Designing an antibody Fv against head decoration protein D

Our site has a lysine at its heart, on a short helix, offering a long hydrocarbon stem to lean against and a positive tip to pair with. It belongs to a Pseudoalteromonas protein annotated as bacteriophage lambda head decoration protein D, and our sequence may be just one domain of it. Every structure and outcome here is a computer model's prediction of binding, and none is a measurement.

The target: MANPGFIKNFRTDAVIDPYRIVAFDSAADFSVDQSAGVADPIAGLSEHGSSNGNTEMRCDVVMDQTGNVEYGGDVATGDVLVSDADGKAVAFSKAGYVEDAEVWALGIALESGKLGTIGSTTISPFLIVK

The starting Fv: VH: EVKLEESGGGLVQPGGSMKLSCAASGFTKNDQFRDWVRQSPEKGLEWVAEIISYGDVQAIHYAESVKGRFTVSRDDSKSSVYLQMNSLRAEDTGIYYCSGGTGKYWGQGTLVTVSA VL: QVVLTQSPGIMSASPGEKVTITCSASSSLDRVYWFQQKPGTSPKLWIYSTSKLASGVPARFRGSGSGTSYSLTISRMEAEDAATYYCQQEDSYPYTFGGGTKLEIK

Numbering runs sequentially along each chain. Antibody residues carry VH or VL, and the rest are the target's. Our lysine is K94. It forms salt bridges with VH D35, VH E50 and VL E90, while VH F33, VH T102 and VL Y95 lie against it. Nearby, VH Q32, VH Y54 and VH V57 meet the strand from F126 to K130. Each step mutates the best design so far, which we call the template.

We begin with VH V57I, in CDR-H2, and the modelled interface improves greatly. Valine rests on I108 and F126. Isoleucine keeps those contacts and, being one carbon longer, also reaches S124. It probably fills this hydrophobic patch more fully while keeping the same branched shape. The mutation enters the template.

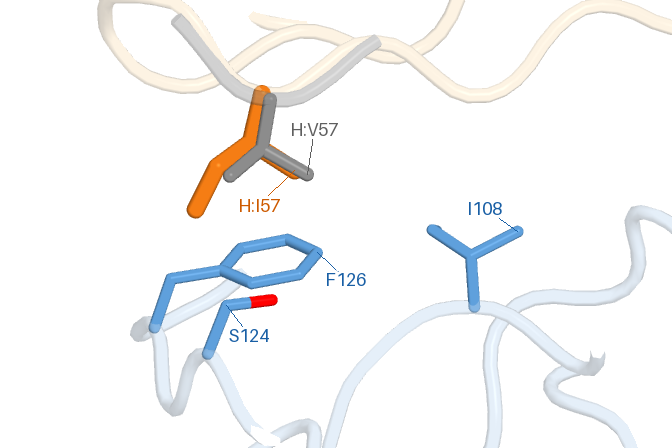
VH V57I beside I108, S124 and F126, with the old side chain gray, the new one orange and the target's residues blue. The close-ups each come from a single predicted structure, whose polar contacts are dashed; the description keeps to bonds found in a majority of the models.

Next comes VL Y33F, in CDR-L1, and the modelled interface deteriorates. Tyrosine hydrogen-bonds to K130, whereas phenylalanine, with no hydroxyl, only grazes A95. VH E50 gains some packing on K94, but in this template a purely nonpolar ring seems a poorer neighbour for the charged K130. Tyrosine stays.

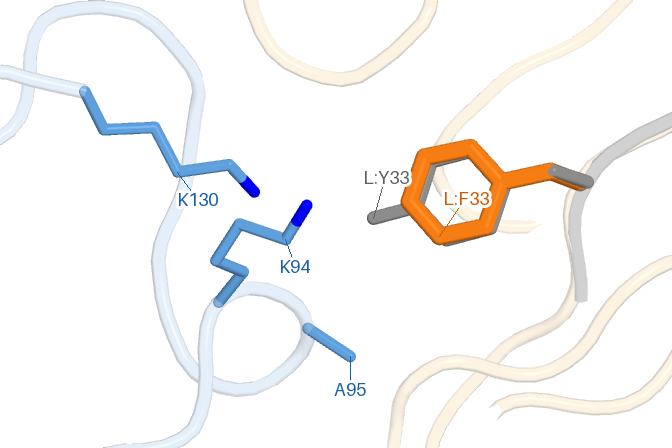
VL Y33F, shown with K94, A95 and K130.

With VH Q32Y, in CDR-H1, the modelled interface deteriorates sharply. Glutamine hydrogen-bonds to the backbone of L127 and V129 and lies against I128. The tyrosine variant cannot be placed on the target with confidence, so we have no new contacts to read. An amide can both donate and accept hydrogen bonds along a strand edge, and a bulky ring presumably cannot copy that fit. We keep glutamine.

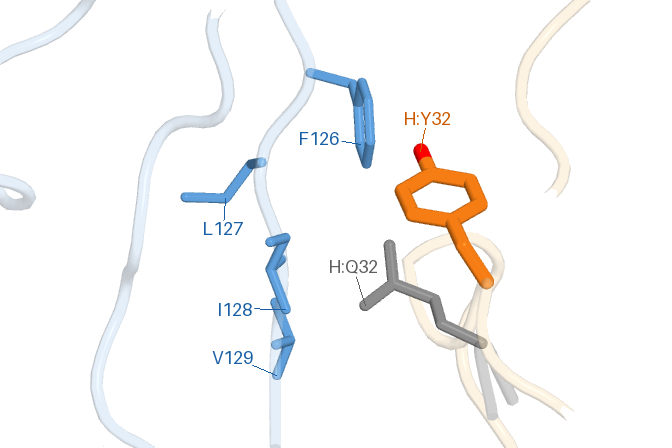
VH Q32Y at the strand formed by F126, L127, I128 and V129.

In CDR-L3 we try VL D91N, and the modelled interface improves by a wide margin. The backbone hydrogen bond to S93 survives, and asparagine adds packing against A95. Other residues close in on the same region: VL D30 on G96, VL R31 on Y97 and VL E90 on K94. VH I57, meanwhile, loses touch with S124. Since the two side chains are nearly the same size, the likely benefit is shedding a negative charge that has no salt bridge to the target, letting VL settle against the helix. We carry asparagine forward.

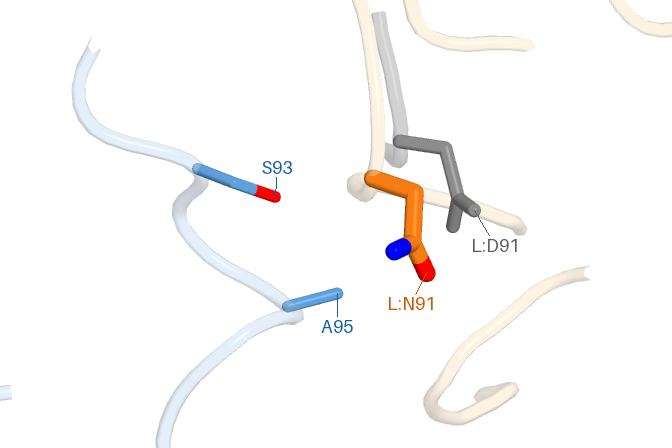
VL D91N next to S93 and A95.

Back in CDR-L1, VL R31K makes the modelled interface deteriorate. Arginine hydrogen-bonds to the backbone of A95 and G96 and spreads over A95, Y97 and V98. Lysine holds on to A95 alone, and VL D30 slips off G96. The charge is the same, so the difference probably lies in arginine's broad, flat guanidinium group, which can serve several backbone oxygens at the end of a helix. Arginine remains.

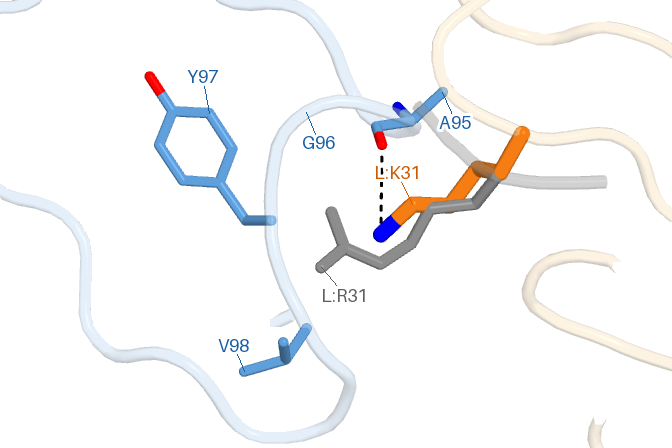
VL R31K with A95, G96, Y97 and V98.

Now we pair VH F33L, in CDR-H1, with VH T102V, in CDR-H3, and the modelled interface deteriorates severely. In the template, the phenylalanine sits among F92, K94 and I128, while the threonine touches K94 and K130 and hydrogen-bonds to E99. The variant has no reliable placement. It gives up both an aromatic ring and a hydroxyl, and this step cannot divide the cost between them. Neither mutation is kept.

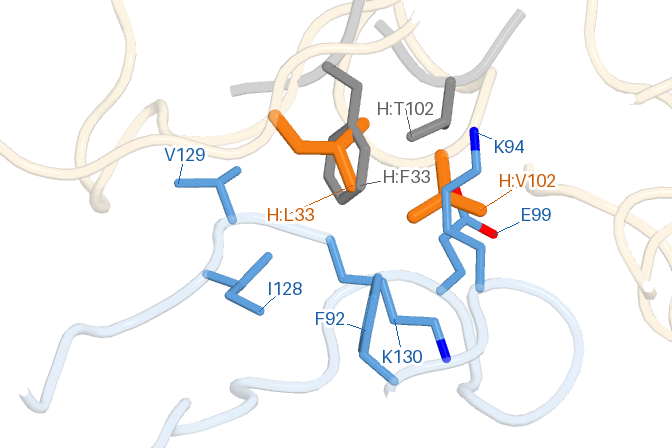
VH F33L and VH T102V among F92, K94, E99, I128, V129 and K130.

The next step is VL R31F, for which the modelled interface deteriorates heavily. The ring touches A95 and G96, but arginine's hydrogen bonds to their backbone are gone, as are its contacts with Y97 and V98. VL D30 again leaves G96. Lysine keeps some hydrogen bonding and costs less, which suggests that this position needs hydrogen-bond donors more than bulk. The template stands.

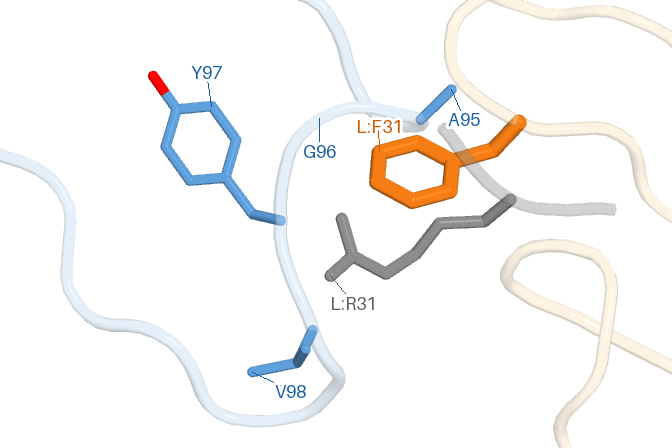
VL R31F against A95, G96, Y97 and V98.

What about VH F33M on its own? The modelled interface deteriorates sharply, and the model finds no convincing way to dock the variant. Methionine is hydrophobic and flexible, yet it apparently cannot replace a flat, rigid ring between F92, I128 and the stem of K94. Changing this position is therefore enough to upset the prediction, even with VH T102 intact. We retain phenylalanine.

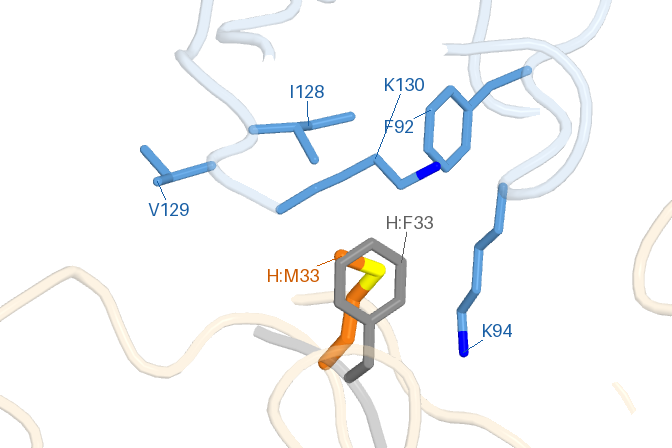
VH F33M, shown with F92, K94, I128, V129 and K130.

We then combine VH I57V with VL D30L, in CDR-L1, and the modelled interface deteriorates. Valine still meets I108 and F126, as isoleucine does. Leucine only brushes A95 and G96, where aspartate rests on G96. Undoing our earlier gain at VH 57 could account for the decline, so leucine's own effect is uncertain. We discard the pair.

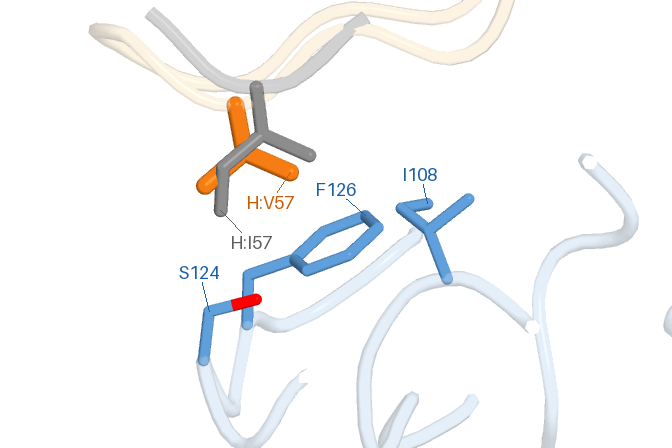
VH I57V with I108, S124 and F126.

On making VL Y95S, in CDR-L3, we see the modelled interface deteriorate greatly. Tyrosine lies against K94, whereas serine makes no lasting contact with the target, and VL D30 loses G96 as well. Both side chains have a hydroxyl, so the loss is probably the ring, which forms a wall beside the lysine. Tyrosine keeps its place.

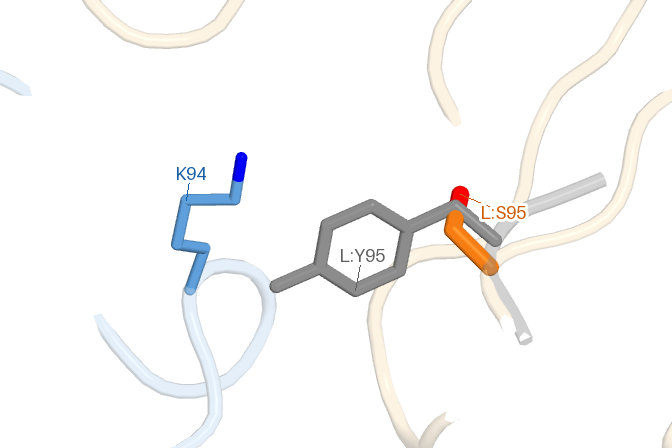
VL Y95S beside K94.

We return to CDR-H1 for VH F33I, and the modelled interface deteriorates steeply. Again the model cannot settle on a pose, so nothing can be seen to replace the packing on F92, K94 and I128. Methionine, isoleucine and, in a pair, leucine all give this result, suggesting that the pocket calls for aromatic shape as well as hydrophobicity. The mutation is dropped.

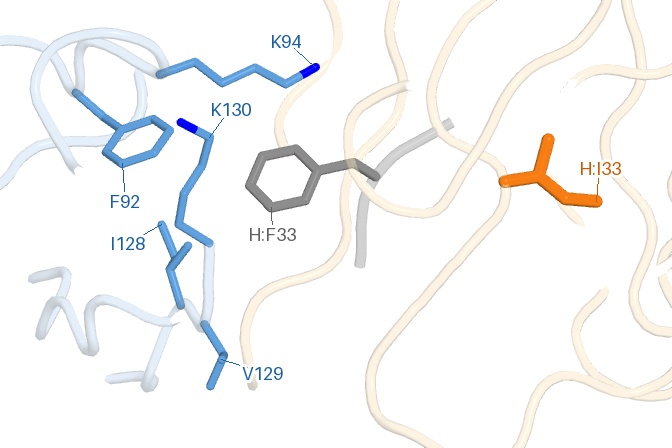
VH F33I, laid onto the earlier design's pose, with F92, K94, I128, V129 and K130.

Now take VL Y48H, in the framework, together with VL S49K, in CDR-L2. The modelled interface deteriorates badly. The template's tyrosine rests on E99 and its serine just skims that residue, but the variant yields no trustworthy pose. Lysine might look a natural partner for E99, yet K130 is also close and could repel it. That is conjecture, and histidine may contribute too. Both are set aside.

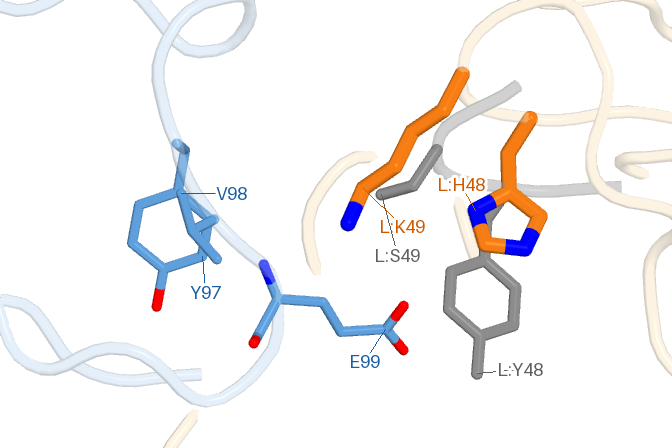
VL S49K and VL Y48H near Y97, V98 and E99.

With VL Y33R and VL N91K together, the modelled interface deteriorates greatly. Arginine trades the hydrogen bond to K130 for packing on K94 and A95, while lysine loses asparagine's hold on S93 and A95. The whole pose shifts. VH F27 and VH D31 arrive at V129, and VH Q32 at F126, but VH I52 leaves F92, VH I57 leaves F126 and VH H61 loses its hydrogen bond to D79. Adding this much positive charge near K94 may displace the Fv, though we cannot yet separate the mutations. We keep neither.

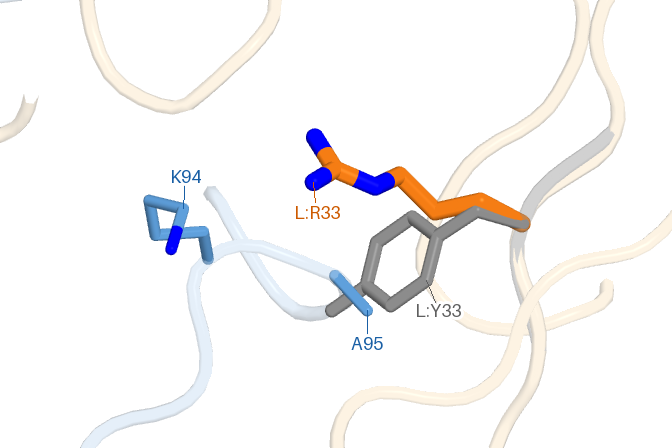
VL Y33R with K94 and A95, the old binder laid onto the new pose.

Next we pair VL Y48N with VL S49D, and the modelled interface improves. Asparagine hydrogen-bonds to E99, which tyrosine merely leans on. Aspartate goes well beyond serine's light touch, packing against V98, hydrogen-bonding to the backbone of E99 and forming a salt bridge with K130. It also sits close to the like charge of E99, but new salt bridges to E99 from VH K104 and VL K52 may offset that. VH I57 regains S124. The gain plausibly comes from this polar network, and the credit belongs to the pair. Both join the template.

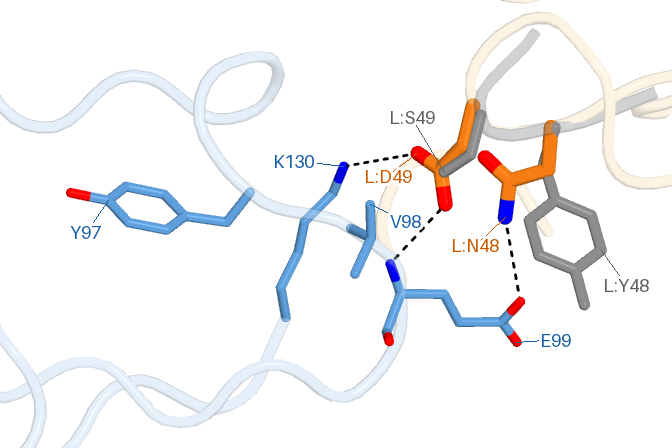
VL S49D and VL Y48N with Y97, V98, E99 and K130.

Lengthening that acid with VL D49E leaves the modelled interface essentially unchanged. Glutamate keeps the packing on V98 and the hydrogen bond to the E99 backbone, and it still lies near that residue's charge. The salt bridge to K130 disappears, as does the contact of VL N91 with A95, so neither seems essential by itself. We stay with aspartate.

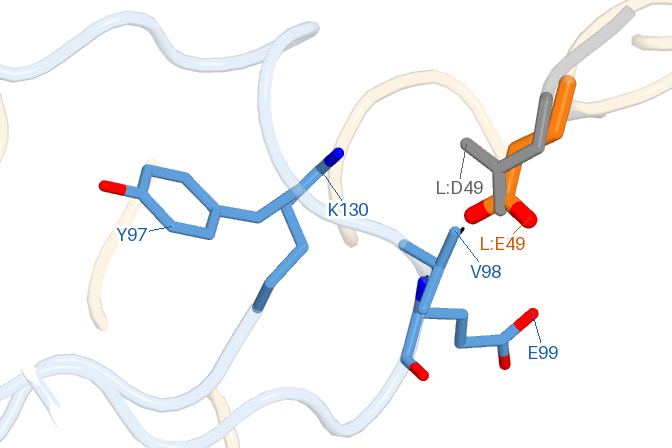
VL D49E alongside Y97, V98, E99 and K130.

For VL Y33S with VL N91S, the modelled interface holds about level. The serine at VL 33 gives up tyrosine's contacts with A95 and K130. The one at VL 91 keeps the backbone hydrogen bond to S93 but no longer reaches A95, while VL R31 picks up V98. Perhaps tyrosine matters less now that VL D49 is near K130, and a small neutral residue is enough at VL 91. The template is unchanged.

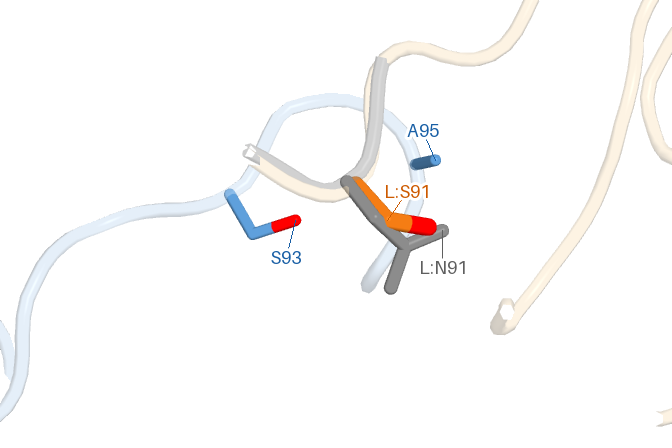
VL N91S with S93 and A95.

We turn to VH N30S, in CDR-H1, with VL Y33R, and the modelled interface is much the same. Asparagine hardly reaches V129, so serine's lack of contact sacrifices little. Arginine loses tyrosine's contacts with A95 and K130 and sits near the positive charges of K94 and K130. VL D49 loses its salt bridge, and VL R31 gains V98. The contacts do not explain why this costs so little. The result casts suspicion on VL N91K in the earlier pairing, although the template has since changed. Neither mutation is adopted.

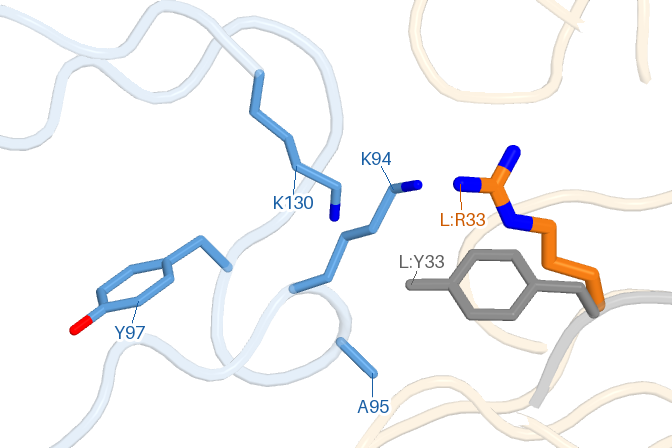
VL Y33R among K94, A95, Y97 and K130.

Our best design thus carries VH V57I, VL Y48N, VL S49D and VL D91N. Its modelled interface is greatly improved over the start and is predicted with confidence.

The final Fv: VH: EVKLEESGGGLVQPGGSMKLSCAASGFTKNDQFRDWVRQSPEKGLEWVAEIISYGDIQAIHYAESVKGRFTVSRDDSKSSVYLQMNSLRAEDTGIYYCSGGTGKYWGQGTLVTVSA VL: QVVLTQSPGIMSASPGEKVTITCSASSSLDRVYWFQQKPGTSPKLWINDTSKLASGVPARFRGSGSGTSYSLTISRMEAEDAATYYCQQENSYPYTFGGGTKLEIK

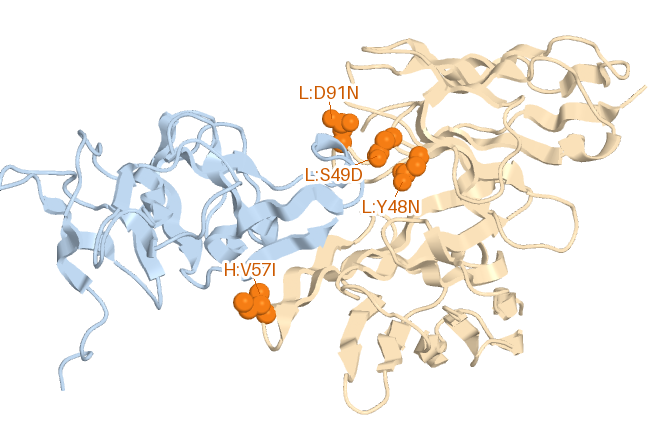
The whole final complex, with the target pale blue, the binder pale orange and the side chains that differ from the start as orange spheres.

So what does this target want? The predictions favor enclosing K94 with the aromatic rings of VH F33 and VL Y95, with acids at VH 35, VH 50 and VL 90 meeting its charge, though those acids are never varied here. They favor glutamine at VH 32 for the backbone of L127 and V129, isoleucine at VH 57 for I108 and F126, and arginine at VL 31 for the backbone of A95 and G96. Near S93 they prefer a small, neutral, polar residue at VL 91, and near E99 and K130 an asparagine at VL 48 paired with either acid at VL 49.

They disfavor aliphatic replacements for VH F33, serine for VL Y95, tyrosine for VH Q32, and lysine or phenylalanine for VL R31. Pairs that put lysine at VL 49 or VL 91 also fare poorly. VL 33 looks more forgiving: phenylalanine is costly in an early template, but serine and arginine are tolerated in later pairs.